# A minibinder against a PemK/MazF family toxin

Our target is a type II toxin-antitoxin system PemK/MazF family toxin from Thomasclavelia.

Target sequence: MSYVGKIYPSVLQFYDVKTKSQRNKSRPVLIIAEPIGKDTEYTVLPVSTLLNRRFYDPRYDVQIKVENFDKLRLTKDCFIRSHKQTTVYKANIDFNKLIGDLKNDYPDCFYDILDKLEKFNGEIQACAKR

Starting binder: MSENQEKIAESFRQILEILKRKGVNVELPEAPTPETFAGKSKEELVQLGIYLLGKLASASPNGFAEDDPDFQEADDLLTKIQQAYDKEQQ

Co-folded model of the target and the binder:
């Protein structure tokens, strides 16, 4: 069984400039890669609410409207950030609380996200190779 | 036990009370006392705190606990734990 394409609750860390400290926030994550070998980190894309839409980037953010995604256990419109991949320890993901299976229930959306991720990563690689 | 060690233990107890208030009972392997935490590294204390935050986030619908004042309070307490640890090491 694979977790790839599924959305779960997670705790993500960020640096808070105001408090000059590492802080934590709760965000669902879309799993796009499982750990390899003895690694315990999953590669994920964060899910963000529309309350943060001042950071919305139409090039890479994929909108999820609850009215169109009834198989996901979402109560708020959100967007999945295809350009913000990160790694999260297995322990920080709650695999007992499946929010939804985007890959199997909404494959057009899932593969659109992957296409945008590929485009973003290609742009980064092109920049680094110059 | 020092004032900072007491702050660490008290802050963890408050996080557990937040979880209990949300209907989530978490059993720790050891009682949350200054003695229990005095022998732990900063990384161990932070990992425990993040684990508890994860339990709190999972109690929220859809995993969006970001705007939940209980989650914010628990995260503030974890910051206090880290600050108390750092002061104890000075």
């Amino acid at each position: 069984m694979s977790y790839v394409g599924k959305i779960y609750p997670s705790v993500l860390q960020f640096y808070d400039v105001k408090t000059k400290s590492q802080r934590n926030k709760s965000r669902p994550v879309l799993i796009i890669a499982e750990p390899i070998g003895k690694d315990t980190e999953y590669t994920v894309l964060p899910v963000s609410t529309l309350l943060n839409r001042r950071f919305y980037d139409p090039r890479y953010d994929v909108q999820i409207k609850v009215e169109n995604f009834d198989k996901l256990r979402l109560t708020k419109d959100c967007f999945i950030r295809s350009h913000k991949q990160t790694t999260v320890y297995k322990a920080n993901i709650d695999f007992n609380k499946l929010i939804g299976d985007l890959k199997n229930d909404y494959p057009d959306c899932f593969y659109d996200i992957l296409d945008k991720l590929e485009k973003f990563n290609g742009e980064i690689q092109a920049c680094a190779k110059r | 036990m020092s004032e900072n060690q007491e702050k660490i233990a008290e802050s963890f107890r408050q996080i557990l009370e937040i979880l209990k208030r949300k209907g989530v009972n978490v059993e720790l392997p050891e009682a949350p006392t200054p003695e229990t935490f005095a022998g732990k590294s900063k990384e161990e204390l932070v990992q425990l705190g993040i684990y508890l935050l994860g339990k709190l986030a999972s109690a929220s619908p859809n995993g969006f606990a970001e705007d939940d004042p209980d989650f914010q309070e628990a995260d503030d307490l974890l910051t206090k734990i880290q600050q108390a640890y750092d002061k104890e090491q000075q």

Every structure and binding effect we discuss is predicted by computation, and none is measured in a laboratory.

## The binder's loop and fourth helix

We begin with F64Y/E66K/T79V, a sequence predicted to bind the target more loosely than the starting design. Binder Y64 still rests on target P28 and T49, but K66 gives up the salt bridge to target R27, and V79 cannot hydrogen-bond to target R23. Those polar losses may explain the decline. The starting design remains the current lead.

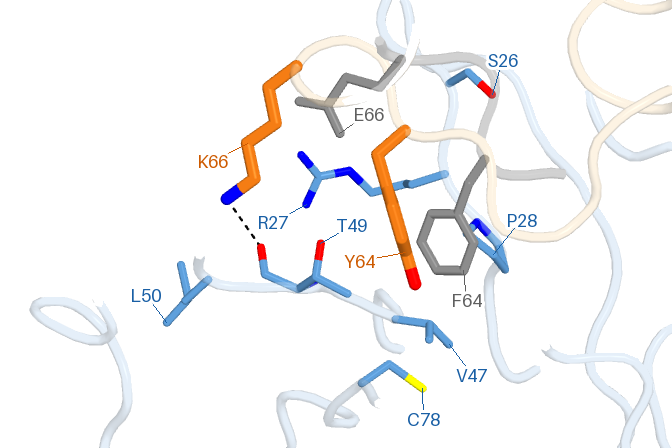
F64Y and E66K near target R27, P28 and T49, with old side chains gray, new ones orange and target residues blue. In every panel, a dashed line is a polar contact in that particular model; the text follows the consensus of the predictions, so the two can differ.

The E66F/F71L/T79S variant shows far poorer predicted binding, and we set it aside. It cannot be placed reliably on the target. In the lead, F71 lies against target N24, K25 and S26, while E66 and T79 engage target arginines, so any of these mutations could be responsible.

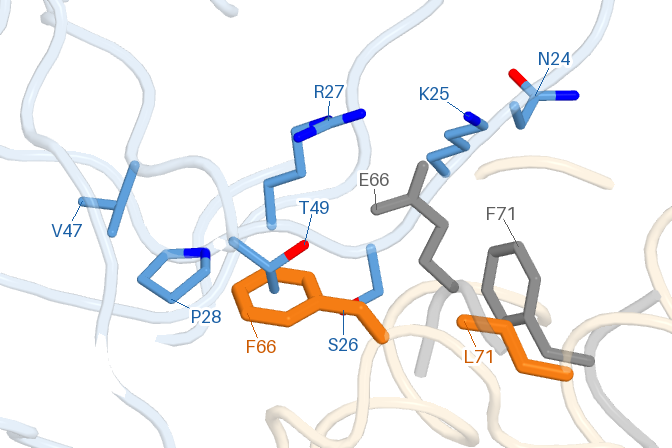
E66F and F71L beside target N24 through P28.

With F64S/A65S/D67K in place, modelled binding is stronger, and this becomes the current lead. Binder S64 surrenders the ring's contacts with target P28 and V47 through T49, and K67 only grazes target L51. But where alanine merely brushed target S26, S65 nestles against K25 and S26, hydrogen-bonding to the S26 backbone and to R27. Those bonds plausibly help, though we cannot separate the mutations.

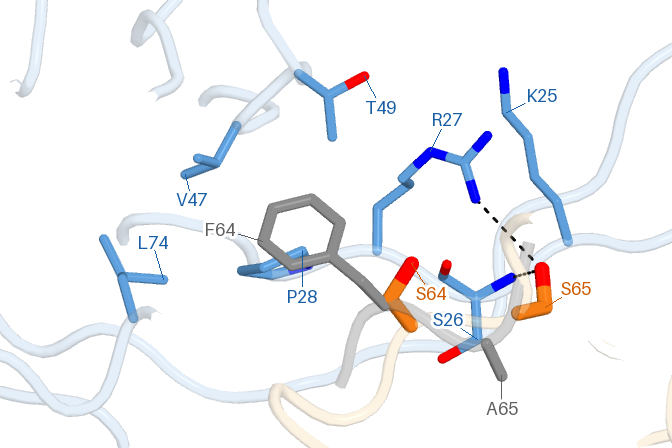
F64S and A65S near target K25, S26, R27 and P28.

With I50V/S64Y/E66K, the binder is expected to bind less tightly, so we keep the lead. Y64 brings a ring back to target P28 and T49. However, the smaller V50 loosens its hold on target V11 and Q13, and K66 loses the hydrogen bond that E66 now makes to target T49.

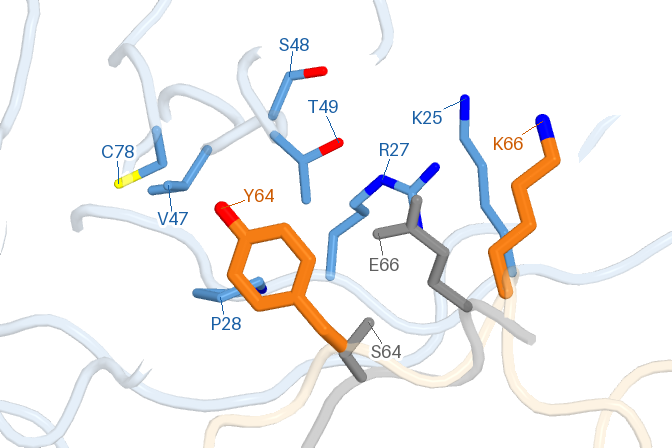
S64Y and E66K near target R27, P28 and T49.

Applied to this binder, L78I is predicted to be neutral for binding, and we leave it behind. The leucine, on the fourth helix, only skims target N24, and isoleucine makes no lasting contact. There seems to be little to lose here.

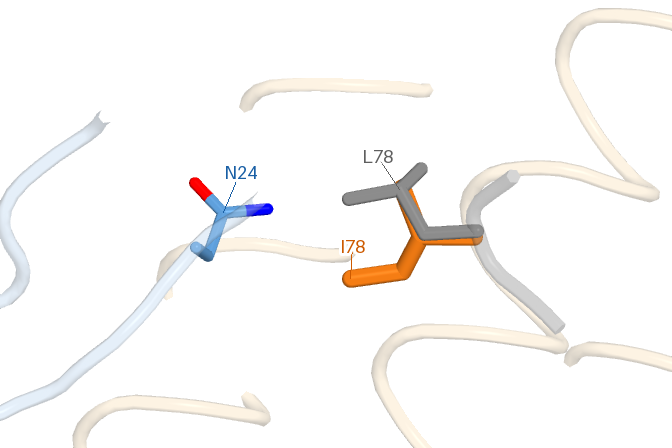
L78I beside target N24.

Against the target, E66K alone makes for a worse binder in the predictions, and the lead stays. The glutamate's hydrogen bond to target T49 disappears, and binder S65 slips off target K25. Lysine also brings positive charge toward target R27 and K76, which may be unwelcome. This mutation could have burdened both earlier mutants that contain it.

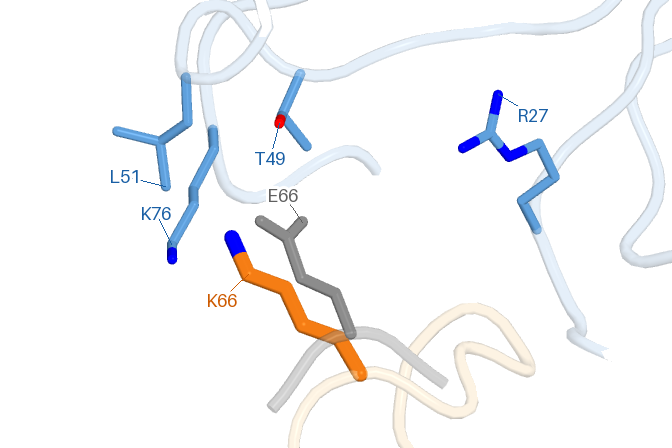
E66K among target R27, T49, L51 and K76.

The sequence containing V24I/A38S/T79H is predicted to bind with about unchanged tightness, and is not adopted. Binder positions 24 and 38 have no sustained contact with the target. H79 trades threonine's hydrogen bond to target R23 for one to S21, while still leaning on R23, apparently an even exchange.

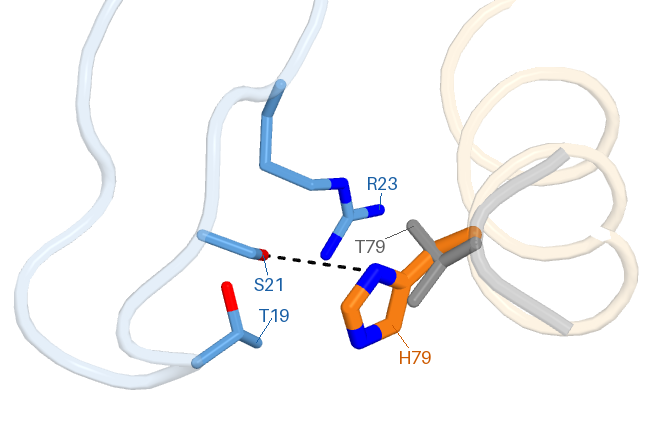
T79H beside target T19, S21 and R23.

The G63T/F71Q/T79Y variant shows much poorer predicted binding, with no dependable placement, and we drop it. The lead's G63 makes a backbone hydrogen bond to target S26, and a branched side chain might distort that loop. But the F71 ring and T79 hydroxyl are replaced too, so the cause is unresolved.

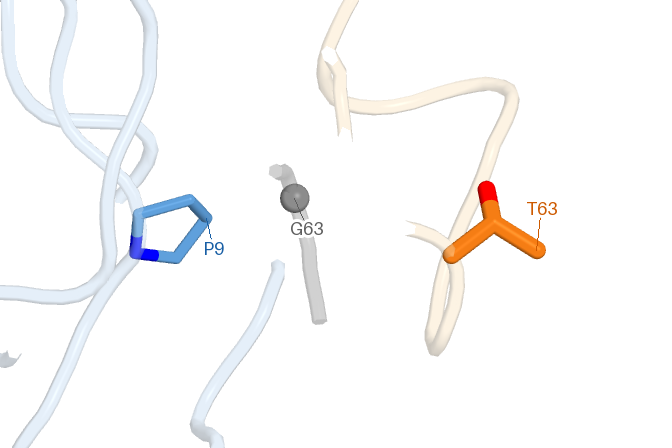
G63T overlaid on the lead's pose, with target P9.

With E66I/Q72R/D75W in place, computed binding is far weaker than for the current lead, which we retain. The binding arrangement becomes uncertain. Binder D75 normally forms a salt bridge with target R23 and hydrogen-bonds to both the backbone and side chain of N24, a network tryptophan is unlikely to reproduce. I66 also removes a polar group, and R72 puts positive charge near target R23.

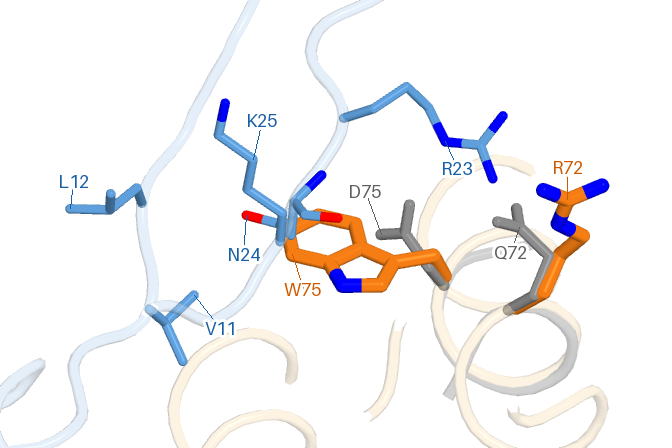
D75W and Q72R overlaid on the lead's pose, near target R23, N24 and K25.

## The third helix and the adjoining loop

With I50F/L53G/K87E, the binder is expected to bind far less tightly, and the lead holds. F50 keeps contact with target Q13 but leaves V11, while G53 lacks the side chain that covered target N24. Binder position 87 stays off the interface. Poorer packing by the third helix is a reasonable suspect, and binder F71 also loses contact with target S26.

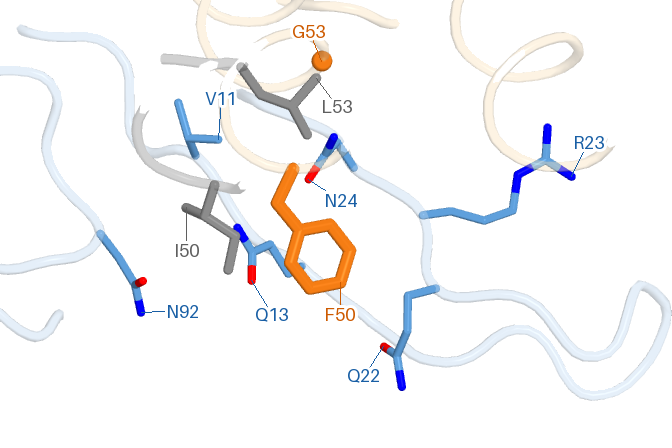
I50F and L53G near target V11, Q13 and N24.

Applied to this binder, L53M/S65D/Q82H is predicted to be strongly detrimental, so we pass over it. M53 reaches target V11 as well as N24, D65 gains a salt bridge to target R27, and H82 loses only a faint touch on target Q22. D65 does lose the backbone-to-backbone bond with target S26, but the contacts hardly explain so large a fall.

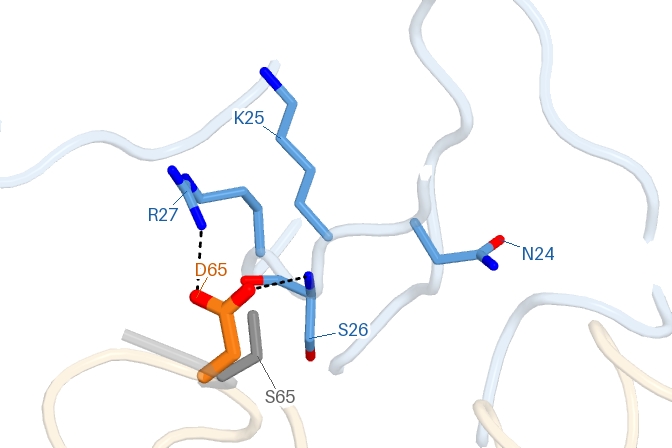
S65D beside target N24 through R27.

Against the target, I50L/N62S/F71L makes for a much worse predicted binder, which we also discard. No trustworthy complex emerges. The lead's N62 sits against target L74 and hydrogen-bonds to T75, which the shorter serine may not reach. The mutant also reshapes the contact with target V11 and, once again, removes the F71 ring.

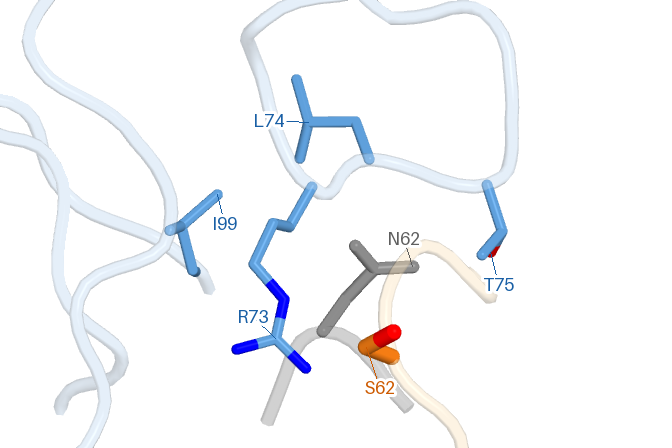
N62S overlaid on the lead's pose, near target R73, L74, T75 and I99.

The sequence containing S60N is predicted to bind more tightly, and it becomes the current lead. Neither serine nor asparagine at this loop position holds a contact with the target. What appears is a salt bridge between binder K55 and target D94, so the benefit may be indirect, perhaps through the loop's shape.

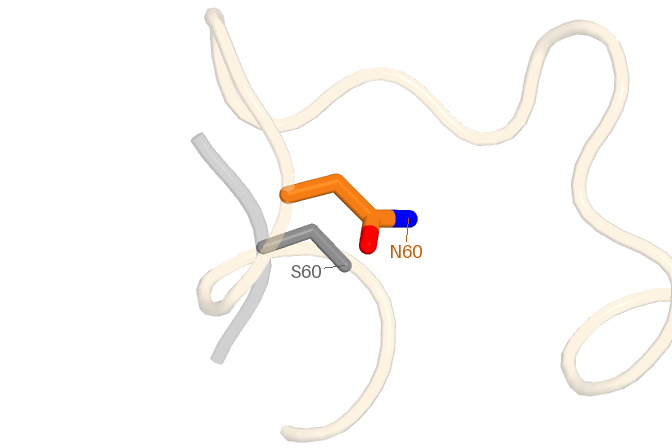
S60N, with no target residue close enough to be drawn.

## Along the target's strand from T19 to P28

The F71Q variant shows far poorer predicted binding, and we keep phenylalanine. This mutation alone is enough to leave the binder without a credible position on the target. The flat ring spans target N24, K25 and S26, and a flexible, polar glutamine presumably cannot supply that surface. Losing the ring may also account for the earlier mutants at this position.

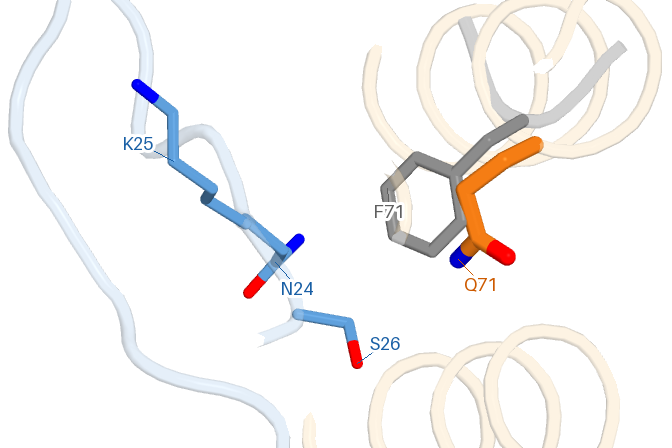
F71Q against target N24, K25 and S26.

With D76E in place, modelled binding is about the same as for the current lead, so aspartate stays. The longer glutamate lets go of the salt bridge to target R23 and only brushes it. That bridge seems dispensable, perhaps because binder D75 engages the same arginine.

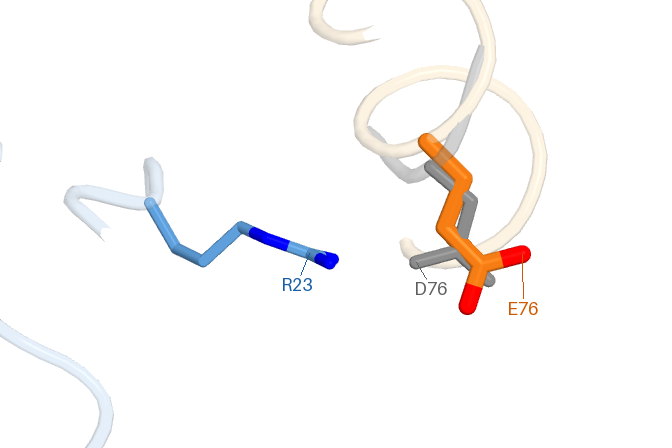
D76E beside target R23.

With S65A/F71A/Q72N, the binder is expected to bind much less tightly, and we move on without it. Its placement is again unreliable. A65 removes the hydroxyl beside target S26, N72 alters a marginal contact with target R23, and A71 strips away the ring. Given what F71Q does, that last change may suffice.

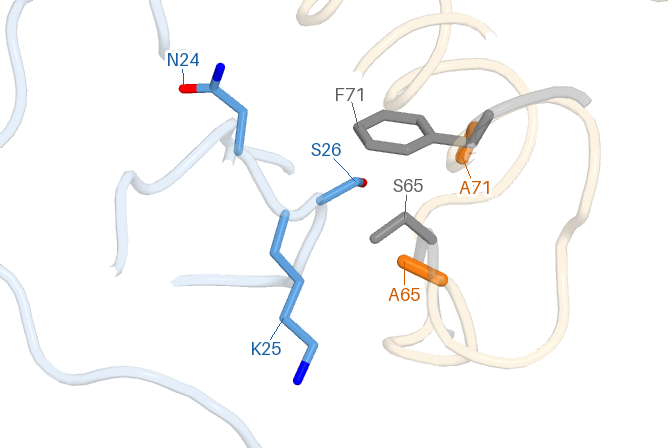
S65A and F71A near target N24, K25 and S26.

Applied to this binder, Q47D/I50G/S65D is predicted to be detrimental, and the lead is unchanged. D47 loses slight contacts with target A91 and N92, G50 gives up the packing against target V11, and the bridge from binder K55 to target D94 disappears. D65 keeps its bonds to target S26 and pairs with R27, yet again an added salt bridge brings no net gain.

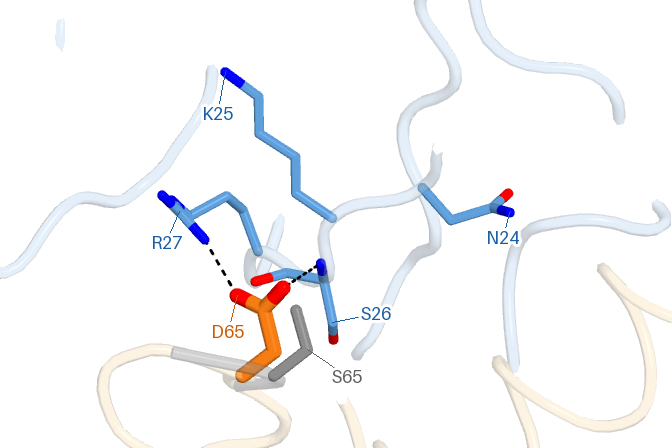
S65D next to target K25, S26 and R27.

Against the target, V24I/I50V/S64Y makes for a better predicted binder, and we take it as the current lead. Binder I24 is away from the interface, and V50 maintains contact with target V11. Y64 lies across target R27, P28 and T49, where serine made only glancing contact. Binder P61 and N62 also settle against target T75, although the K55 bridge is lost.

The ring is a plausible contributor, but it is not tested alone. Recall that I50V/S64Y fares worse alongside E66K. Here E66 is intact, with I24 and N60 also present.

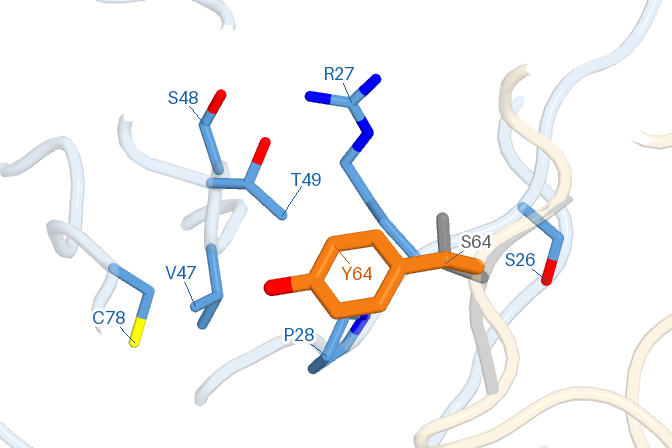
S64Y among target R27, P28, S48 and T49.

The sequence containing T79V is predicted to bind more loosely, so we keep threonine. Valine has nearly the same shape and touches target T19, S21 and R23, but it lacks the hydroxyl that bonds to R23. Since the histidine-containing mutant keeps a hydrogen bond and holds its ground, we can infer that polarity matters here.

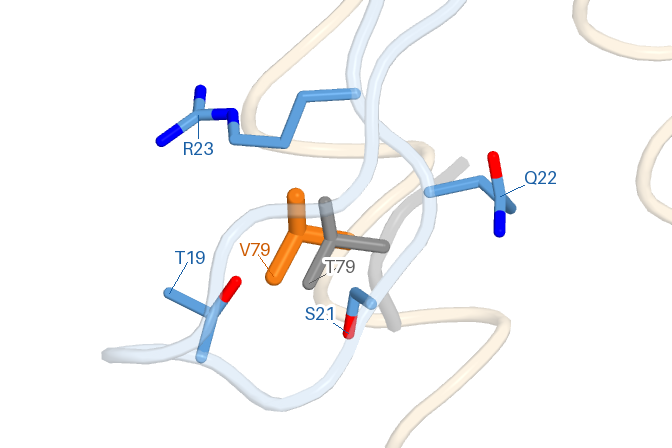
T79V near target T19, S21, Q22 and R23.

## The whole interface

Our best design carries V24I/I50V/S60N/F64Y/A65S/D67K relative to the start. It is predicted to bind far better, with a confidently modelled interface.

Final binder: MSENQEKIAESFRQILEILKRKGINVELPEAPTPETFAGKSKEELVQLGVYLLGKLASANPNGYSEKDPDFQEADDLLTKIQQAYDKEQQ

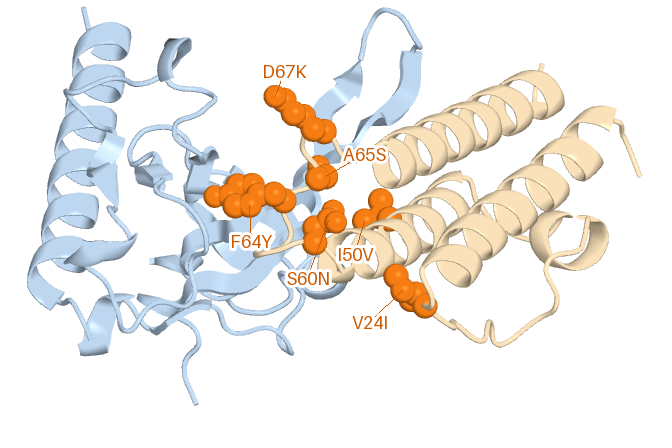
The final complex, with the target pale blue, the binder pale orange and side chains that differ from the start as orange spheres.

So what does this target want? The predictions favor a binder that follows its strand from R23 to P28. The clearest requirement is F71 over target N24 through S26. Beside it, they favor an acidic D75 against target R23 and N24, and a hydrogen-bonding side chain at 79. Binder positions 76 and 78 tolerate the conservative changes tried.

In the loop, the favored combination has N62 bonding to target R73 and T75, G63 and S65 bonding to target S26, and Y64 covering target R27, P28 and T49. It keeps glutamate at 66, whose final partner is target N52, and asparagine at 60, which seems to act indirectly. On the third helix, it uses aliphatic V50 and L53 against target V11 and N24, with S58 bonding to target D94.

The predictions argue most directly against removing the F71 ring, placing lysine at 66 or placing valine at 79. With less certainty, because these mutations come in groups, they also disfavor glycine at 50 or 53, phenylalanine at 50, aspartate at 65 and tryptophan at 75.